User: The target is a bacterial nuclear transport factor 2 family protein: MKRKQDQTHTKKKMKVIENYKMAIENSDENLLKEVFASQVRVEVPAGPSVDHPASTASYILSQVAKTAPGIRCDLTADAGNNWFFLCFEGELESQKLQAIDQVHLNNDGKIDHIIIYMRPIPVAQKFAEVIMQRLQPAR
The starting binder is a nanobody: QVQLVESGGALVQPGGSLRLSCAASGFNSEVFEMRWYRQAPGKEREWVAGMEGDGKKPSYEDSVKGRFTISRDDARNTVYLQMNSLKPEDTAVYYCNVDFFLEYWGQGTQVTVSS

Structure prediction before any mutation:
Amino acid sequence: MKRKQDQTHTKKKMKVIENYKMAIENSDENLLKEVFASQVRVEVPAGPSVDHPASTASYILSQVAKTAPGIRCDLTADAGNNWFFLCFEGELESQKLQAIDQVHLNNDGKIDHIIIYMRPIPVAQKFAEVIMQRLQPAR
Amino acid sequence: QVQLVESGGALVQPGGSLRLSCAASGFNSEVFEMRWYRQAPGKEREWVAGMEGDGKKPSYEDSVKGRFTISRDDARNTVYLQMNSLKPEDTAVYYCNVDFFLEYWGQGTQVTVSS
Repeated sequence: MKRKQDQTHTKKKMKVIENYKMAIENSDENLLKEVFASQVRVEVPAGPSVDHPASTASYILSQVAKTAPGIRCDLTADAGNNWFFLCFEGELESQKLQAIDQVHLNNDGKIDHIIIYMRPIPVAQKFAEVIMQRLQPAR
Repeated sequence: QVQLVESGGALVQPGGSLRLSCAASGFNSEVFEMRWYRQAPGKEREWVAGMEGDGKKPSYEDSVKGRFTISRDDARNTVYLQMNSLKPEDTAVYYCNVDFFLEYWGQGTQVTVSS
């Protein structure tokens, strides 16, 4: 039998992951901000990891989500050590794309690290073009 | 389409100066960290300088600190590398780079420092 405290922490973690899933599916920047730690390390398919304040990370991820409207998460896996995988499927310009968000929760149950994987390569390249064009300076 | 086009490379004598330009198109370079790399003959490509989008903080490889200055003109969507006190060891092809969902590189511009 799991201890009562362990079950409560598991429930809290799963709620945060479910909120992240819904925020991506709905392009909900405010919900992303609510589940993010004050600093979030973000790794995208190419390039180095970058630490962002929650406001910047939530903006970036909401724009990533808007680039594939209708994207849905069909599989979530608990990988242990506060790591989770969320597998998304969607379309960009009628071409199927698949993505995995590898997500870490810190000790406060907030997301502090996100790693994004995407396939197939031609669609990921098109996705990169569109998201690069979408991102604008804050104002 | 995302494109980076470098220019300004030339043959220059030791102690001279050059300004390289990286014209970006297809995205707003102000949002992203823009980087300069260089590759000398027979060597691996090495990082030279970077400028963060947020906060616009410059950073430099130790051997170029005090001699090279990265800057940007957001209205022209262009990043510059001002290179002063050039030395023969600065001879290389210089590349502009931005990484996000993909790695993007320009074609490079040749800088040659020789008597």
Where do they meet?

Reply: All structures and binding outcomes here are computed, not measured. Numbering runs sequentially along each chain, not by an antibody scheme. The binder's CDR3 lies between the target's Val44–Pro48 loop and the helix bearing Ala128 and Met132. CDR1 covers Met132 and the following stretch, Leu135 to Pro137.

User: In the binder, what do glutamine in place of Glu30, tyrosine in place of Phe32 and glycine in place of Asp54 do to complex formation?

Reply: They are predicted to leave it about the same, so the start remains the running best. Gln30 keeps the contact with target Pro137. Tyr32 still rests on Met132 and Leu135, adding a hydrogen bond to the Met132 backbone, while Gly54 gives up a marginal touch on Thr56.

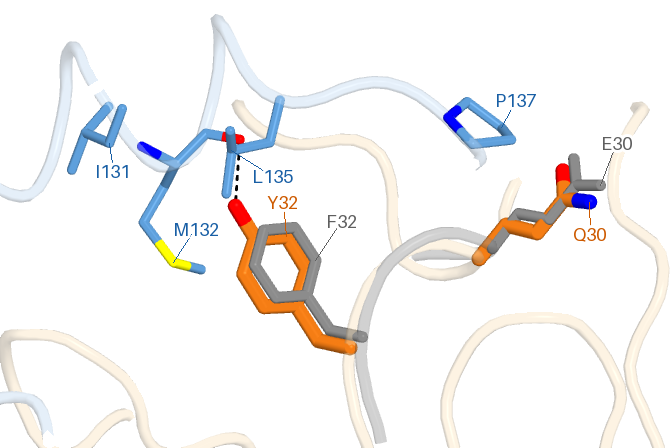
Tyr32 and Gln30 near Met132, Leu135 and Pro137, with old side chains gray, new ones orange and target residues blue. Each close-up shows one of several predicted models, with close polar atoms joined by dashes; the text follows the consensus of the predictions, so the two can differ.

User: Does phenylalanine in place of Val31 loosen the hold?

Reply: Yes, the predicted hold is reduced. This CDR1 valine sits against the target's Leu135, Gln136 and Pro137. The mutant has no reliable pose, perhaps because the larger ring is hard to accommodate here.

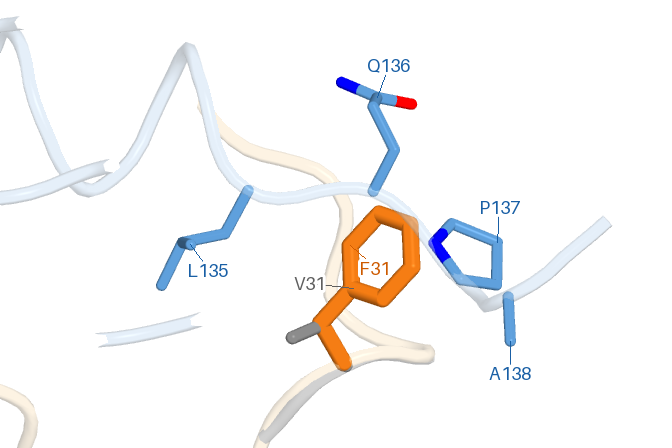
Phenylalanine in place of Val31, overlaid on the earlier pose beside Leu135, Gln136 and Pro137.

User: Is leucine in place of Phe27 a gain or a loss?

Reply: A large predicted loss. The CDR1 ring lies against target Met132, and with leucine the binder finds no convincing placement. A flat aromatic face may suit methionine better.

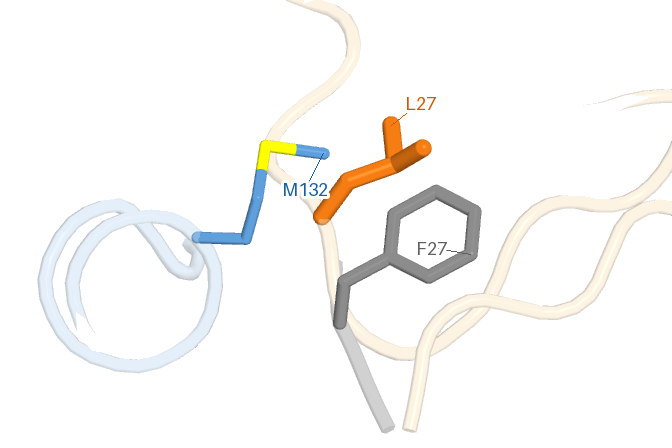
Leucine in place of Phe27, near Met132.

User: Are phenylalanine in place of Val31, glutamate in place of Asp54 and phenylalanine in place of Leu102 together an upgrade?

Reply: Yes, a predicted upgrade, and the new running best. Phe31 keeps target Leu135 and Gln136 and trades Pro137 for Tyr59. The longer Glu54, in CDR2, reaches Pro137 and hydrogen-bonds to the Ala138 backbone. Phe102, in CDR3, adds Ala46 and Ala124 to Gln125 and Ala128. Elsewhere, binder Arg35 leaves Pro48, and Phe101 leaves Val64 and Ile131. Phe31 alone fares worse, so context seems to matter, and no single substitution can take the credit.

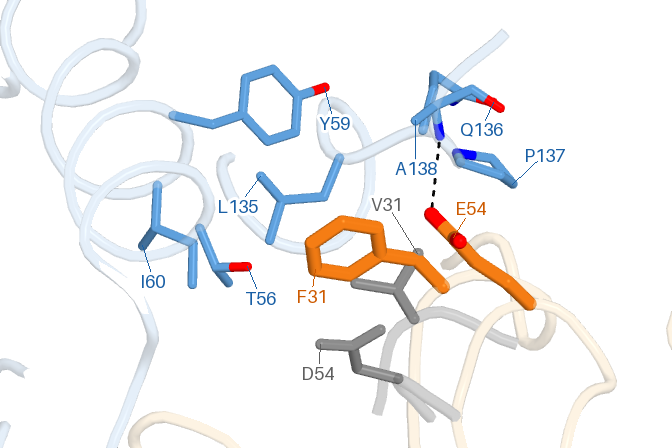
Phe31 and Glu54 substitutions near Thr56, Tyr59 and Leu135 to Ala138.

User: How does methionine in place of Asn28 affect complex formation?

Reply: It is predicted to be strongly disfavoured. In the running best, this CDR1 asparagine hydrogen-bonds to target Gln136. Methionine lacks the amide for that, which may be why no dependable pose emerges.

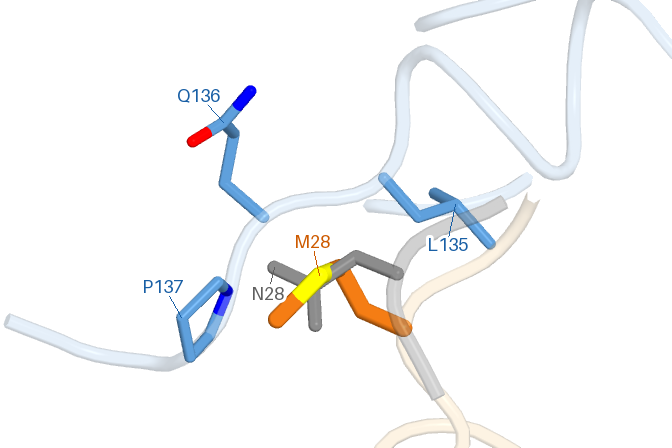
Methionine in place of Asn28, near Gln136 and Pro137.

User: Do isoleucine in place of Phe32, lysine in place of Phe101 and aspartate in place of Tyr104 weaken the grip?

Reply: Yes, the modelled grip is far weaker, and the pose is uncertain. Phe32 and Tyr104 both cover target Met132, while Phe101 sits among Val44, Pro45, Met118, Phe127 and Ala128. Removing these rings and bringing charges onto a greasy surface is probably costly, though the effects cannot be separated.

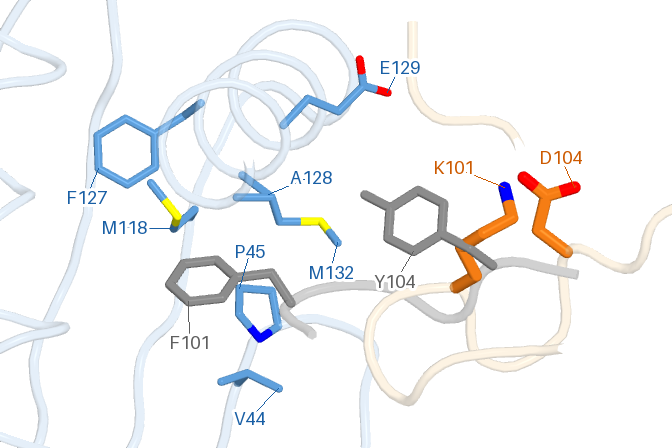
Lys101 and Asp104 substitutions overlaid on the earlier pose, near Val44, Met118, Phe127 and Met132.

User: Would methionine in place of Phe102 be a gain or a loss?

Reply: A heavy loss, by prediction, with no trustworthy pose. The ring spans target Ala46, Ala124, Gln125 and Ala128, a shallow surface that a flexible chain may cover less well.

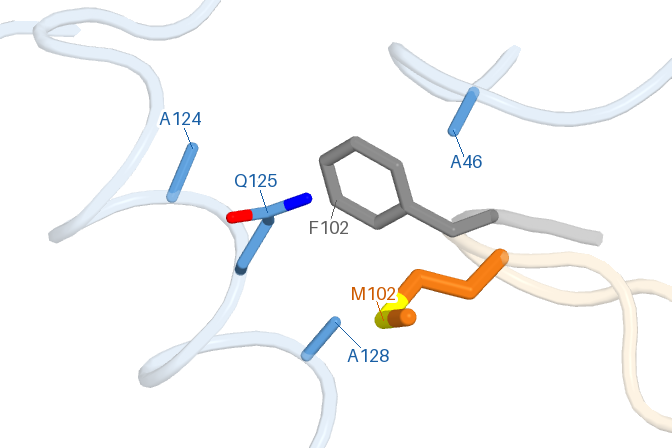
Methionine in place of Phe102, near Ala46, Ala124, Gln125 and Ala128.

User: Is histidine in place of Phe27 an upgrade?

Reply: No, a steep predicted downgrade that leaves the binder's position unresolved. Histidine offers target Met132 a ring, but a smaller, more polar one. Given leucine's result, this position seems to need both aromatic shape and hydrophobicity.

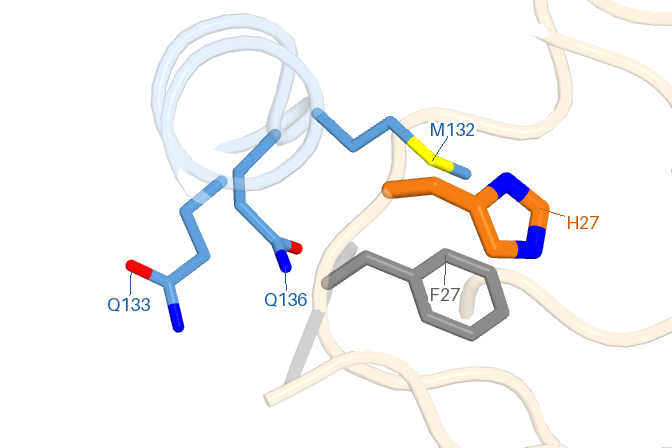
Histidine in place of Phe27, near Met132, Gln133 and Gln136.

User: Predict complex formation with serine in place of Asn28, tyrosine in place of Phe32 and valine in place of Phe100.

Reply: It is expected to be much less favourable, with no clear pose. Asn28's bond to target Gln136 is at stake, as is Phe100's broad contact with Ile60, Ile131, Met132 and Leu135, which valine is probably too small to match. Tyr32 is tolerated in an earlier combination, but the blame here cannot be assigned.

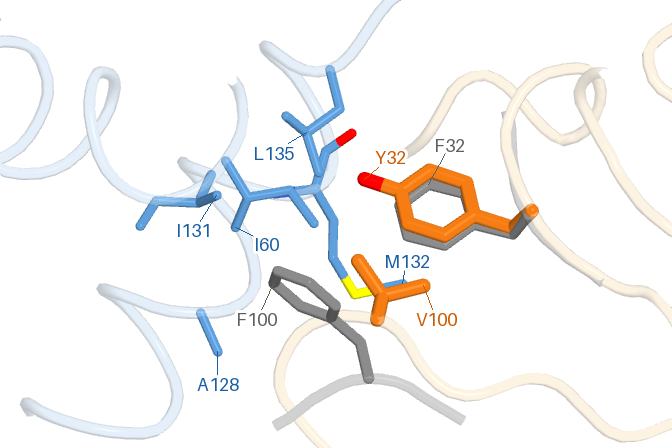
Val100 and Tyr32 substitutions overlaid on the earlier pose, near Ile60, Ile131, Met132 and Leu135.

User: Does serine in place of Asp99 reduce the hold?

Reply: No, the predicted hold becomes firmer, and this mutant is now the running best. Either CDR3 residue touches target Pro48, and binder Phe101 loses Phe127, so the contacts don't explain the gain. Shedding a charge beside a nonpolar patch might help.

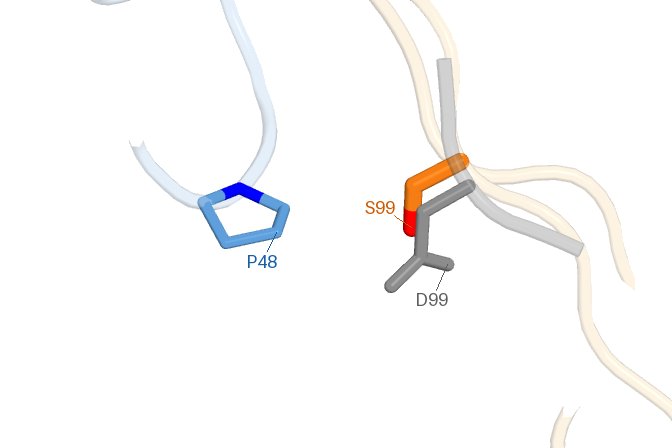
Serine in place of Asp99, near Pro48.

User: Gain or loss for serine in place of Asn28 alone?

Reply: A large computed loss. In this running best Asn28 lies against target Pro137, as does the serine. Elsewhere, binder Phe101 regains Phe127, but Val2 loses its packing on Glu129, and Glu54 lets go of Pro137 and Ala138. Asparagine may help position CDR1 and its surroundings in a way neither serine nor methionine can.

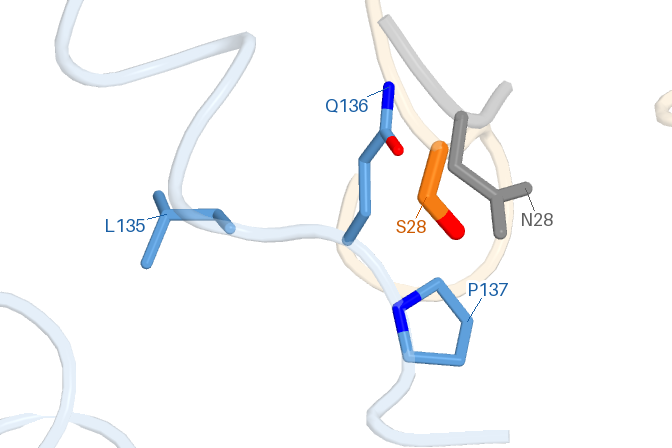
Serine in place of Asn28, near Leu135, Gln136 and Pro137.

User: Is glutamate in place of Phe101 an upgrade?

Reply: No, it is modelled as a severe downgrade, without a credible pose. Phe101 nestles among target Val44, Pro45, Ile116, Met118 and Ala128, where a carboxylate would probably lose water and find no charged partner.

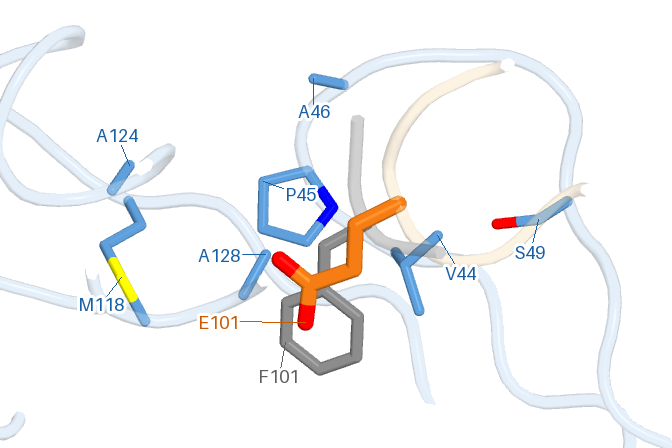
Glutamate in place of Phe101, near Val44, Pro45, Met118 and Ala128.

User: What does leucine in place of Phe101 do to complex formation?

Reply: Formation is predicted to be favoured, making this the running best. Leucine keeps target Val44, Pro45, Ala128 and the backbone hydrogen bond with Ala46, exchanging Ile116 and Met118 for Phe127. Binder Phe102 swaps its packing on Ala46 for a backbone hydrogen bond, although Glu54 loses its bond to Ala138. The smaller hydrophobe may let CDR3 settle better against the target loop.

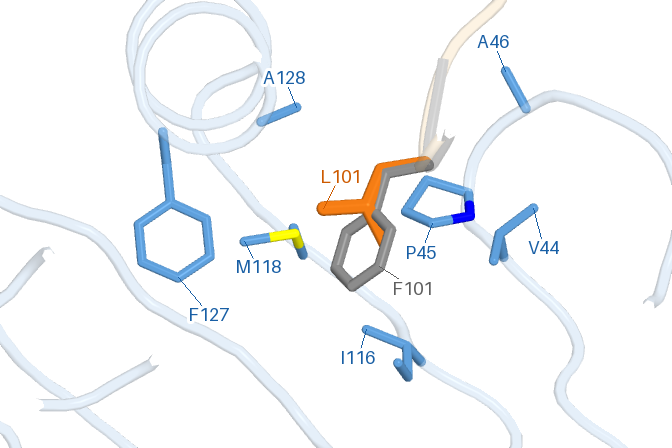
Leucine in place of Phe101, near Val44, Ala46, Met118 and Phe127.

User: Does isoleucine in place of Leu101 slacken the hold?

Reply: Yes, the predicted hold drops sharply. Isoleucine retains target Pro45, Ala128 and the Ala46 bond but misses Val44 and Phe127. Binder Phe102 and Glu103 gain contacts with Ala46, yet Phe102 leaves Pro45, Phe100 leaves Ala128, and Val2 loses its hydrogen bond to Glu129. Branching next to the backbone, which leucine and phenylalanine lack, probably fits this pocket poorly.

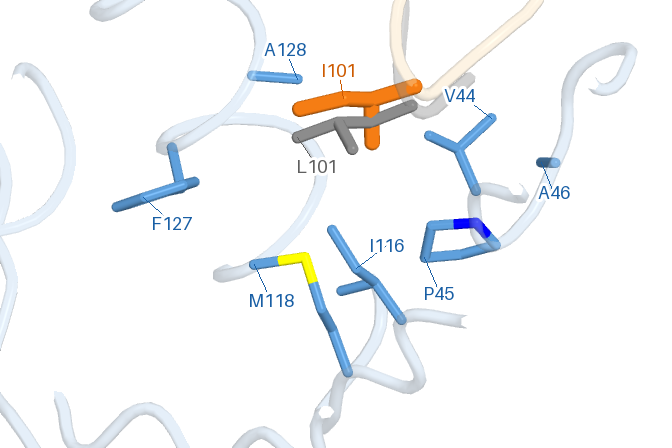
Isoleucine in place of Leu101, near Val44, Pro45, Phe127 and Ala128.

User: Are leucine in place of Phe27, phenylalanine in place of Glu103 and glycine in place of Tyr104 a gain or a loss?

Reply: A major predicted loss, with no settled pose. Glu103 touches target Gly47, Tyr104 covers Glu129 and Met132, and Phe27 also meets Met132. Leu27 is damaging alone in the starting design, so this says little about the other substitutions.

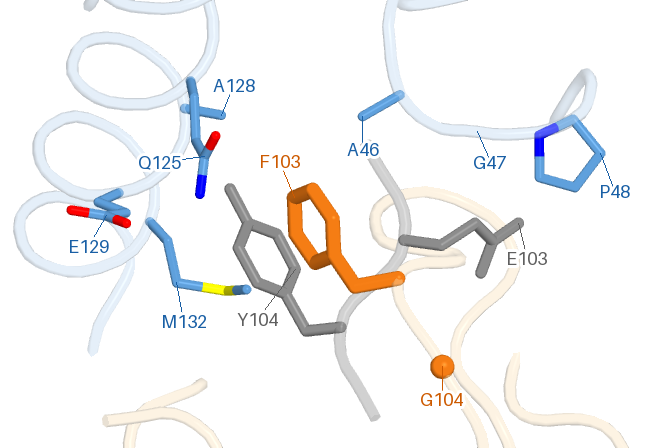
Phe103 and Gly104 substitutions near Gly47, Glu129 and Met132.

User: Is leucine in place of Phe32 an upgrade?

Reply: No, a large downgrade in the prediction. Leucine keeps target Met132 but loses Leu135. Binder Asn28 and Phe31 both release Gln136, and Val2 loses its bond to Glu129, though Glu54 gains one to Thr56. A ring seems necessary to bridge Met132 and Leu135.

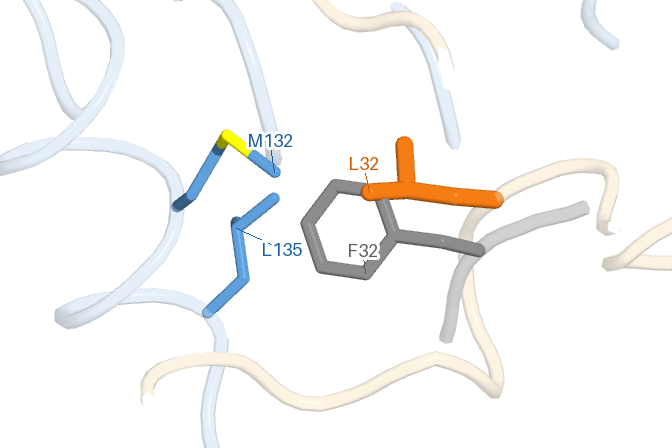
Leucine in place of Phe32, near Met132 and Leu135.

User: Which design comes out best, and what does this target want?

Reply: The best carries Phe31, Glu54, Ser99, Leu101 and Phe102. It is predicted to bind far better than the start, with a confidently modelled interface: QVQLVESGGALVQPGGSLRLSCAASGFNSEFFEMRWYRQAPGKEREWVAGMEGEGKKPSYEDSVKGRFTISRDDARNTVYLQMNSLKPEDTAVYYCNVSFLFEYWGQGTQVTVSS

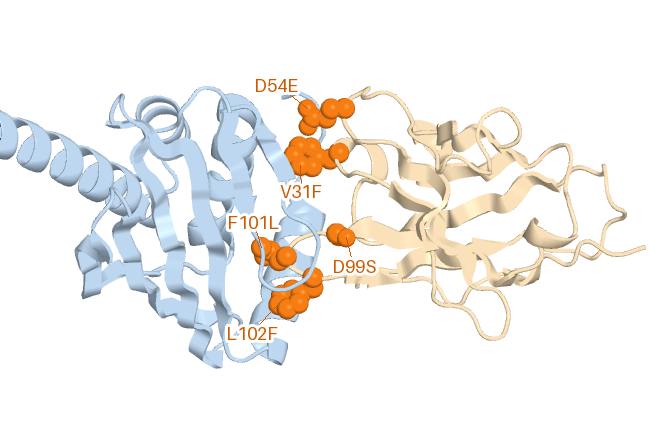
The final complex, with the target pale blue, the binder pale orange and side chains that differ from the start as orange spheres.

Reply: The predictions favour an aromatic cluster around the target's Met132 and Leu135. Phe27 and Phe32 have the clearest support, while Phe100 and Tyr104 are changed only in combinations. In CDR3, they favour serine over aspartate at 99, leucine at 101 against target Val44 and Phe127, and phenylalanine at 102 over Ala124 and Ala128, with the backbones of 101 and 102 bonded to Ala46. Asparagine is preferred at 28, near target Gln136, whereas Phe31 and Glu54 are supported only together with Phe102.

They argue against charge or branching next to the backbone at 101, methionine at 102, serine or methionine at 28, and smaller side chains at 27 and 32.